# Reading the interface between a minibinder and a DUF3846 protein

A tyrosine on a strand of the target, a DUF3846 domain-containing protein from Bacillaceae, offers its aromatic ring to a 70-residue minibinder. Every structure and outcome described here is a computational prediction, and none comes from an experiment.

Target sequence: MTILHLSTKNKEFEEKQLDNFNIDAIQGMVNGSPEALYLPENIVLWKNPKAAVLNEEKTLVLRHEGEMSDYIHGEIVVTGTDGTKTTALNEEQKKQFKDQLEKVEVDGETLYAVNY

Starting binder: MSLEERFRRALAEARRLLERYRGRRREYYAWFFRLAKRAAENGDEPIDDLALLFYIQFLENMARRVLAEQ

Modelled complex:
Amino acid sequence: MTILHLSTKNKEFEEKQLDNFNIDAIQGMVNGSPEALYLPENIVLWKNPKAAVLNEEKTLVLRHEGEMSDYIHGEIVVTGTDGTKTTALNEEQKKQFKDQLEKVEVDGETLYAVNY
Amino acid sequence: MSLEERFRRALAEARRLLERYRGRRREYYAWFFRLAKRAAENGDEPIDDLALLFYIQFLENMARRVLAEQ
């Protein structure tokens, strides 16, 4: 089952295979209790809200109404949903997610930004 | 408390708050509330634990933000 993963090492979204969609699997990938962010087209972004306290690097910029509102730190997992189940990303969802990504400069580093 | 019980409490609280909320995000929160309500009313399939967590976190975060604006 295909998902997108952004690692702190290269800060690029890569396709990965995940055998099971359960809390333990996502928790293992984001290094802690996962928190969800809902995005258009039934796309869900999972992150560890405590990653900054754990000294993990910034990995994503969040924007709201065109303005930077926050940073995500640490590992990121992107999945789909059908409303009652967490799902793999289909080809349309992968394209939609990648097409919405913008590159921004933050303190001399290039990060992706996502609007929510 | 189980994730399902937590979800139903979060949904009920969101309903009460949205009846009175007049902030700029009302349409977005109302839209998401309808999504969560539809999932709760779907008797054909149980909501999996990740989906429950997703709904709970959004609804609880929304409730906190709405209350902070009052």

Each variant mutates the working design, the best binder so far, and is compared with it.

## F32T

Binder F32, in helix 2, rests against that tyrosine, target Y38. Is predicted binding enhanced by F32T?

No, it is diminished, and F32 stays. The variant cannot be placed reliably on the target, but threonine may be too short to reach the ring.

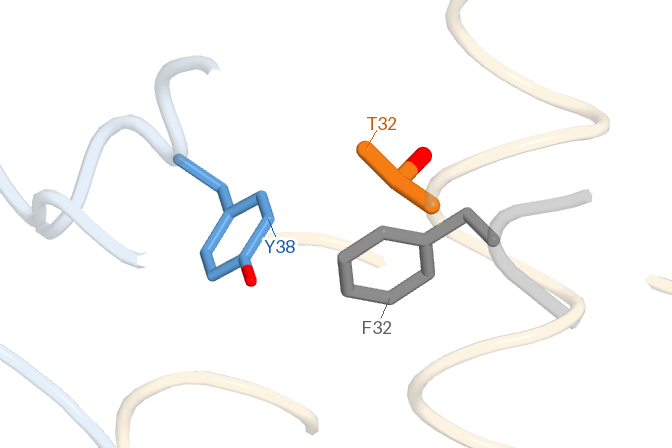
F32T beside target Y38, with the old side chain gray, the new one orange and target residues blue. In every panel, a dashed line is a polar contact in that particular model; the text counts only contacts that most of the models share.

## A51M

Binder A51, in helix 3, touches target T84 and K85. Is A51M estimated to strengthen, weaken or preserve binding?

It strengthens binding, by this estimate, and joins the working design. Methionine keeps both contacts and reaches target T81, probably filling space that alanine leaves empty.

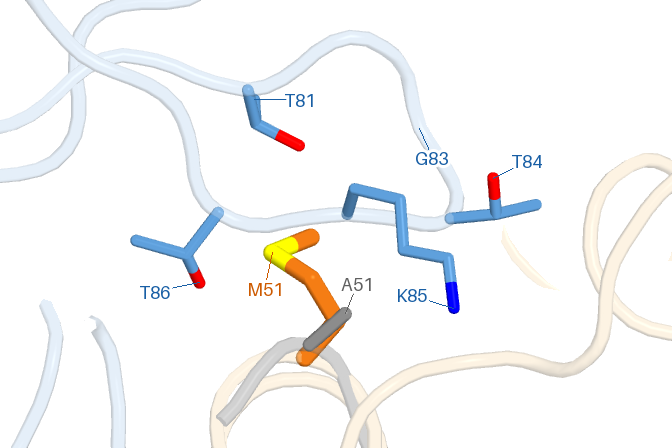
A51M with target T81 and G83 through T86.

## M51F

Binder M51 now lies against target T81, T84 and K85. Does M51F retain less predicted affinity than the working design?

Yes, far less, so methionine stays. No dependable binding arrangement emerges; a rigid ring may not fit where a flexible chain does.

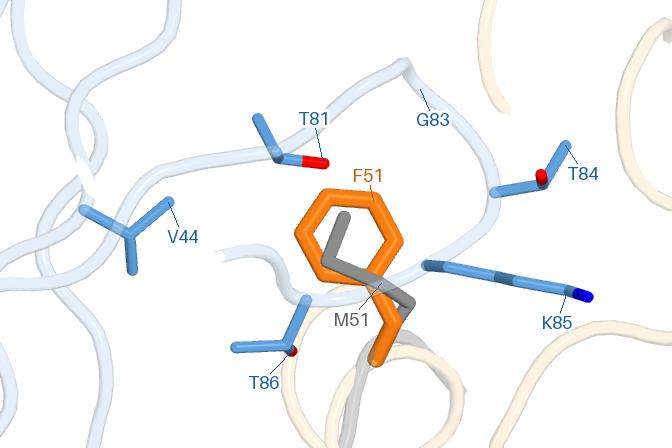
M51F with target V44, T81 and G83 through T86.

## L50I

Binder L50, in helix 3, nestles among target F21, N22, I23, I26, W46 and T86. Would L50I disrupt binding?

Yes, severe disruption is predicted, and L50 stays. The modelled complex is uncertain, but branching nearer the backbone plausibly suits this largely hydrophobic pocket, or the helix itself, less well.

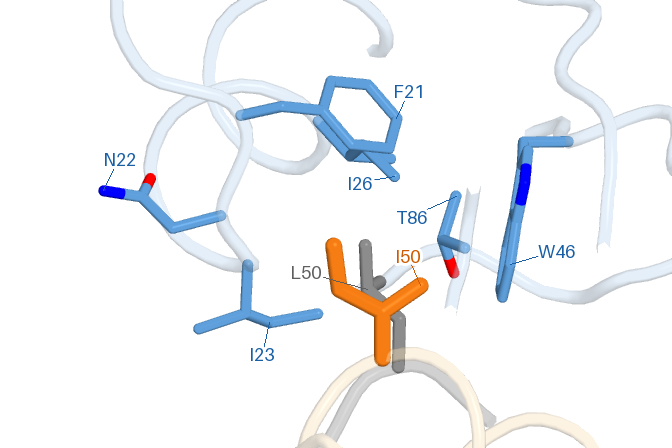
L50I among target F21, N22, I23, I26, W46 and T86.

## L53I

Binder L53, in helix 3, touches target P34 in the working design. Is L53I likely to make the binder stickier?

No, it is predicted to be less sticky, so L53 remains. Isoleucine meets target I23 instead, suggesting that its shape shifts the local packing.

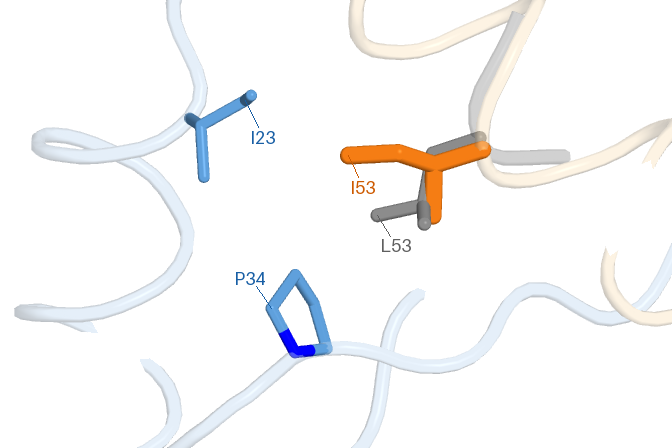
L53I with target I23 and P34.

## Q57F

Binder Q57, in helix 3, hydrogen-bonds to the backbone of target P34 and A36 and leans on E35. Is computed binding enhanced by Q57F?

No, it is diminished, and Q57 stays. Phenylalanine still touches target E35 but cannot make those hydrogen bonds, which probably explains the decline.

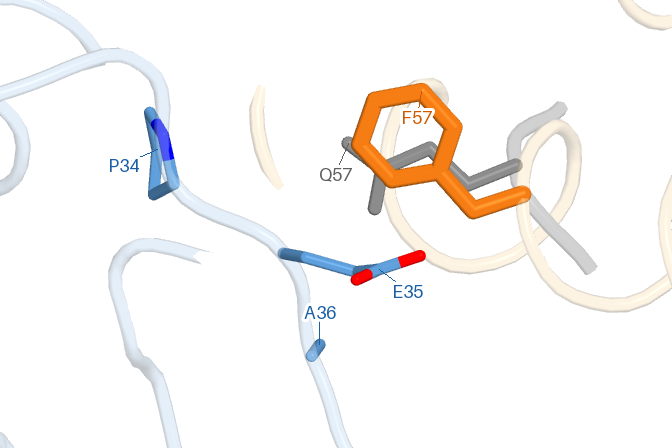
Q57F with target P34, E35 and A36.

## D48Q

Binder loop residue D48 pairs backbones with target T84, touches K85 and hydrogen-bonds to the backbone of T86. Would you estimate that D48Q strengthens, weakens or preserves binding?

It weakens binding, by this estimate, so D48 stays. Glutamine keeps those contacts and bonds to the backbone of target F21, but binder N42, P46 and D49 lose contacts. The longer side chain may unsettle its neighbors.

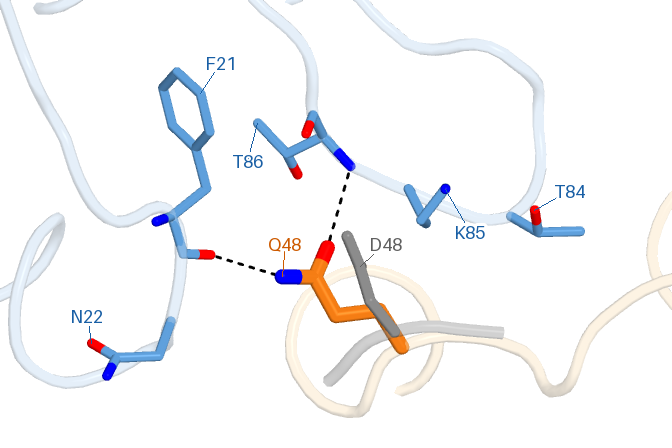
D48Q with target F21, N22 and T84 through T86.

## F54A

Binder F54, in helix 3, presses against target A36 and Y38. Does F54A retain less predicted affinity?

No, it holds more, and is carried forward. Alanine only grazes target A36 and W46, but binder R25 and Y28 now reach target H64, and Y28 also meets target Y116. Removing the ring may let the binder settle differently.

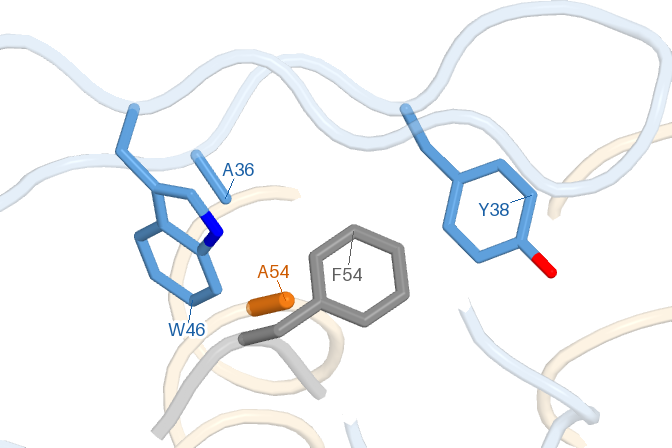
F54A with target A36, Y38 and W46.

## Y55Q

Binder Y55, in helix 3, hydrogen-bonds to the backbone of target G83. Would Y55Q disrupt binding?

Yes, predicted binding falls sharply, and Y55 stays. Glutamine merely brushes target Y38 and G83, and the contacts with target H64 and Y116 disappear. Tyrosine's reach may help hold the binder's orientation.

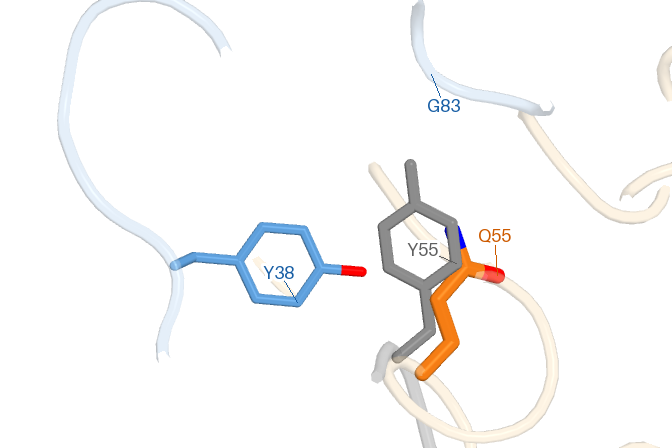
Y55Q with target Y38 and G83.

## D49L, L50I and L53V

In helix 3, binder D49 and L53 now touch target I23, while L50 occupies its pocket. Are D49L, L50I and L53V together likely to make the binder stickier?

No, it is predicted to be far less sticky, and none is kept. Binder I50 loses target T86, L49 scarcely reaches target I23, and V53 still touches it. L50I is a suspect, given its earlier result, but the effects cannot be separated.

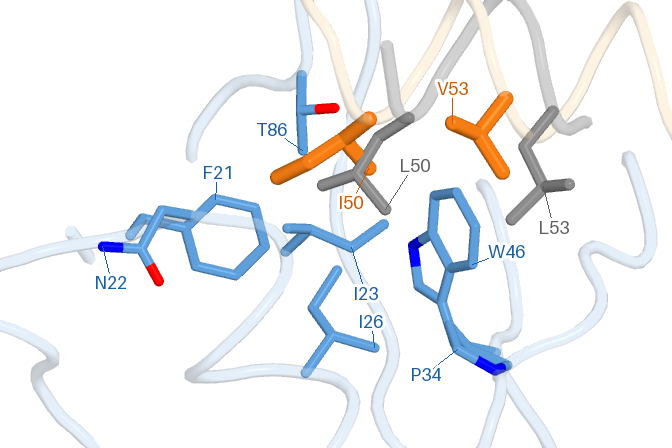
L50I and L53V with target residues including I23, W46 and T86.

## F32D, I47L and F58Q

Binder F32 contacts target Y38, binder loop residue I47 contacts target T84, and F58 in helix 3 has no stable partner. Is modelled binding enhanced by combining F32D, I47L and F58Q?

No, it is greatly diminished, and all are dropped. Binder L47 keeps target T84 and Q58 reaches target Y38, but D32 makes no lasting contact. Lost packing at position 32 may contribute, though no mutation is isolated.

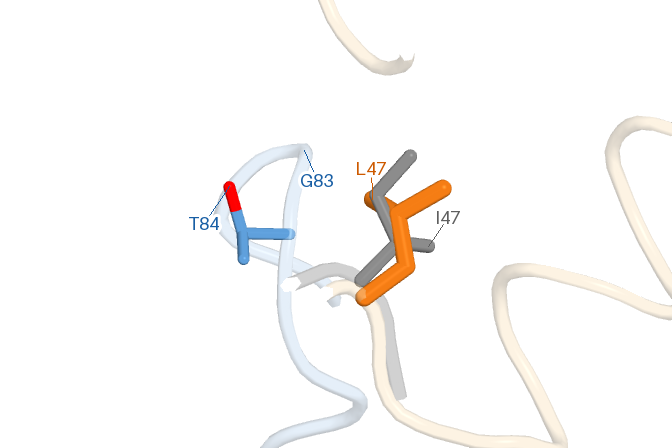
I47L with target G83 and T84.

## Q57R

Binder Q57 still bonds to the backbone of target P34 and A36. What is the best estimate for Q57R: stronger, weaker or preserved binding?

Weaker, by this estimate, so glutamine remains. Arginine keeps target P34 and E35 and adds a hydrogen bond to S33, but loses the bond to A36. Glutamine seems better sized to bridge this backbone.

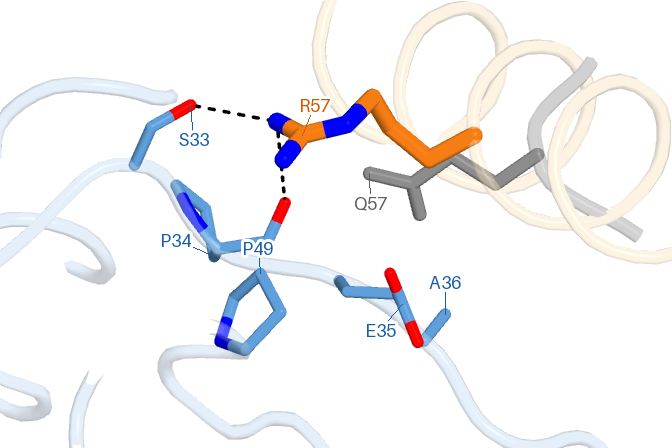
Q57R with target S33 through A36 and P49.

## M51L

Binder M51 now touches target Y38, T81, T84 and K85. Does M51L retain less computed affinity?

Yes, much less, and M51 stays. Leucine trades target Y38 for G83 while keeping the others. That modest change hardly explains so large a drop, though an unbranched chain may fit best here.

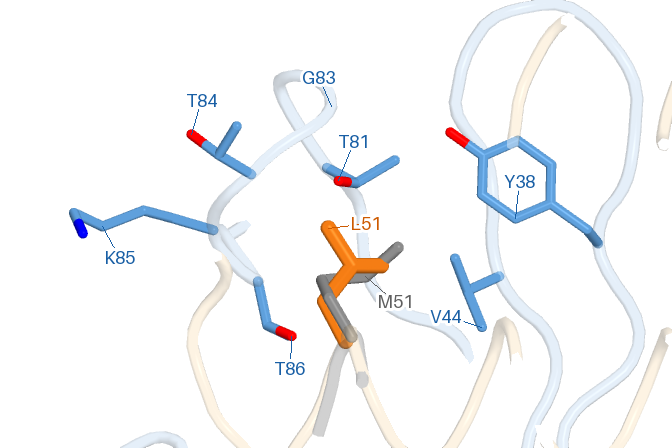
M51L with target residues including Y38, T81, G83 and T84.

## I47Y, L50N and Q57M

Binder I47 touches target T84, L50 fills its pocket, and Q57 bonds to the target backbone. Would I47Y, L50N and Q57M together disrupt binding?

Yes, heavily in the prediction, and none is adopted. No trustworthy complex emerges. Placing polar asparagine in the pocket and removing glutamine's hydrogen bonds could both hurt, but their shares are unknown.

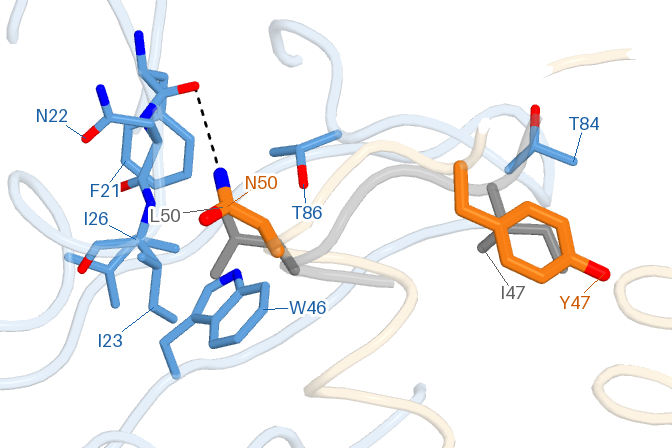
L50N and I47Y with target residues including F21, W46 and T84.

## F32K

Binder F32 still rests on target Y38. Is F32K likely to make the binder stickier?

No, predicted binding is about unchanged, and the working design keeps F32. Lysine lies against target Y38 and hydrogen-bonds to its backbone. Its long carbon chain apparently substitutes for the ring in a way that shorter side chains cannot.

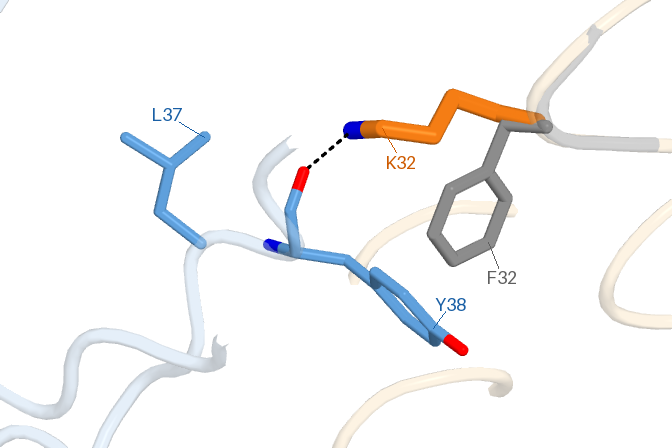
F32K with target L37 and Y38.

## N42R, F58T and N61K

Binder N42, in helix 2, grazes target T84. In helix 3, F58 lacks a steady partner and N61 brushes target E35. Is predicted binding enhanced by N42R, F58T and N61K together?

Yes, it is enhanced, and all three are kept. Binder R42 bonds to the backbone of target D82 and rests on T84, while binder T58 skims target A36. Binder K61 forms a salt bridge with target E35, despite the like charge of target K47 nearby. The new polar contacts plausibly help, but the credit belongs to the set.

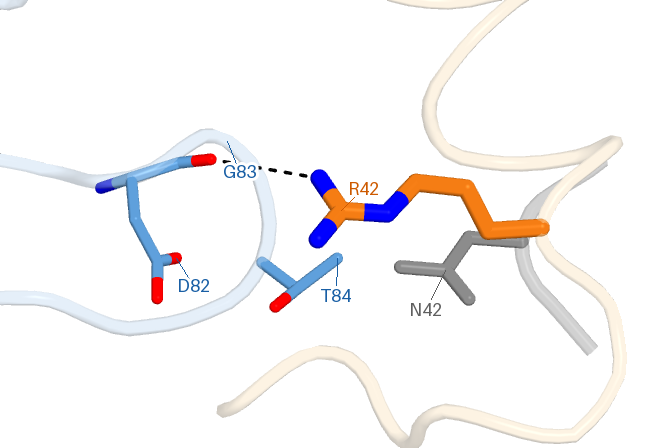
N42R with target D82, G83 and T84.

## Y28L

Binder Y28, in helix 2, bonds to the backbone of target Y38 and lies against Y116. Is Y28L expected to strengthen, weaken or preserve binding?

It weakens binding greatly, by this estimate, so Y28 stays. Leucine finds no stable partner, and binder R24 and R25 lose contacts with target H64 and S69. The tyrosine probably steadies this end of the interface.

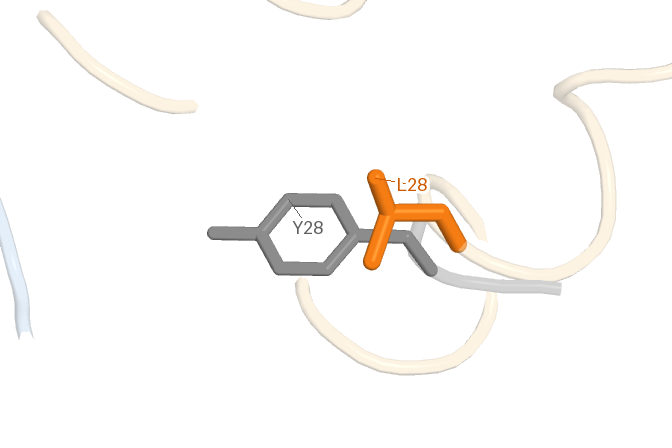
Y28L, with the old binder laid onto the new pose.

## P46I

Binder loop residue P46 hydrogen-bonds through its backbone to target K85. Does P46I retain less predicted affinity?

Yes, far less, and P46 stays. Isoleucine keeps the bond, so the contacts do not explain the loss. Proline's rigidity may hold the loop in shape.

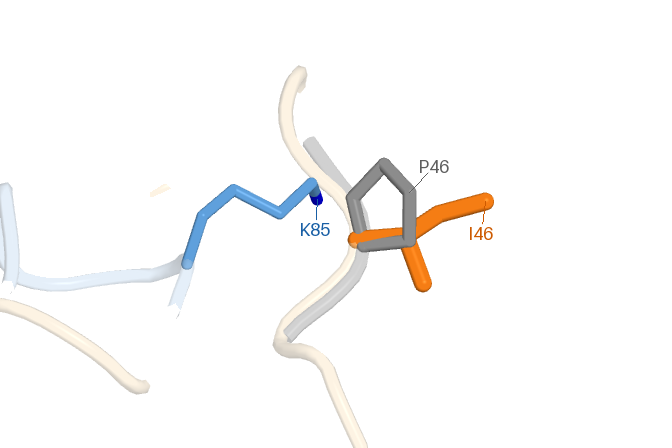
P46I with target K85.

## What this target wants from a binder

The best design carries N42R, A51M, F54A, F58T and N61K. It is predicted to bind far better than the starting binder, with a confidently modelled interface.

Final binder: MSLEERFRRALAEARRLLERYRGRRREYYAWFFRLAKRAAERGDEPIDDLMLLAYIQTLEKMARRVLAEQ

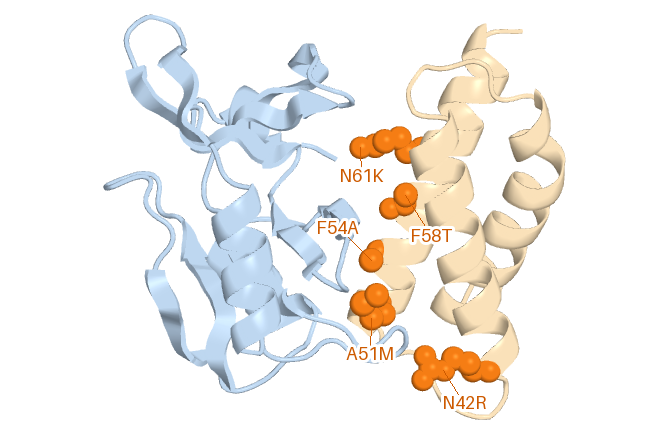
The final complex, with the target pale blue, the binder pale orange and side chains that differ from the start as orange spheres.

The predictions favor closely fitted hydrophobic side chains on binder helix 3: leucine at 50 in the pocket around target I23 and W46, flexible methionine at 51 against the target loop around T84, and leucine at 53. Small alanine is preferred to phenylalanine at 54. Binder position 32 appears to need enough length to lie against target Y38, which phenylalanine and lysine both supply.

Around this core, they favor hydrogen bonds to the target backbone from binder Y28, Y55 and Q57, and a loop that keeps P46 and D48. Binder R42, T58 and K61 are favored as a group, placing positive charges near target D82 and E35.

They disfavor isoleucine at binder positions 46, 50 and 53, phenylalanine or leucine at 51, threonine at 32, and replacements that give up the hydrogen bonds to the target backbone. Even a swap between similar hydrophobic residues can carry a large predicted cost.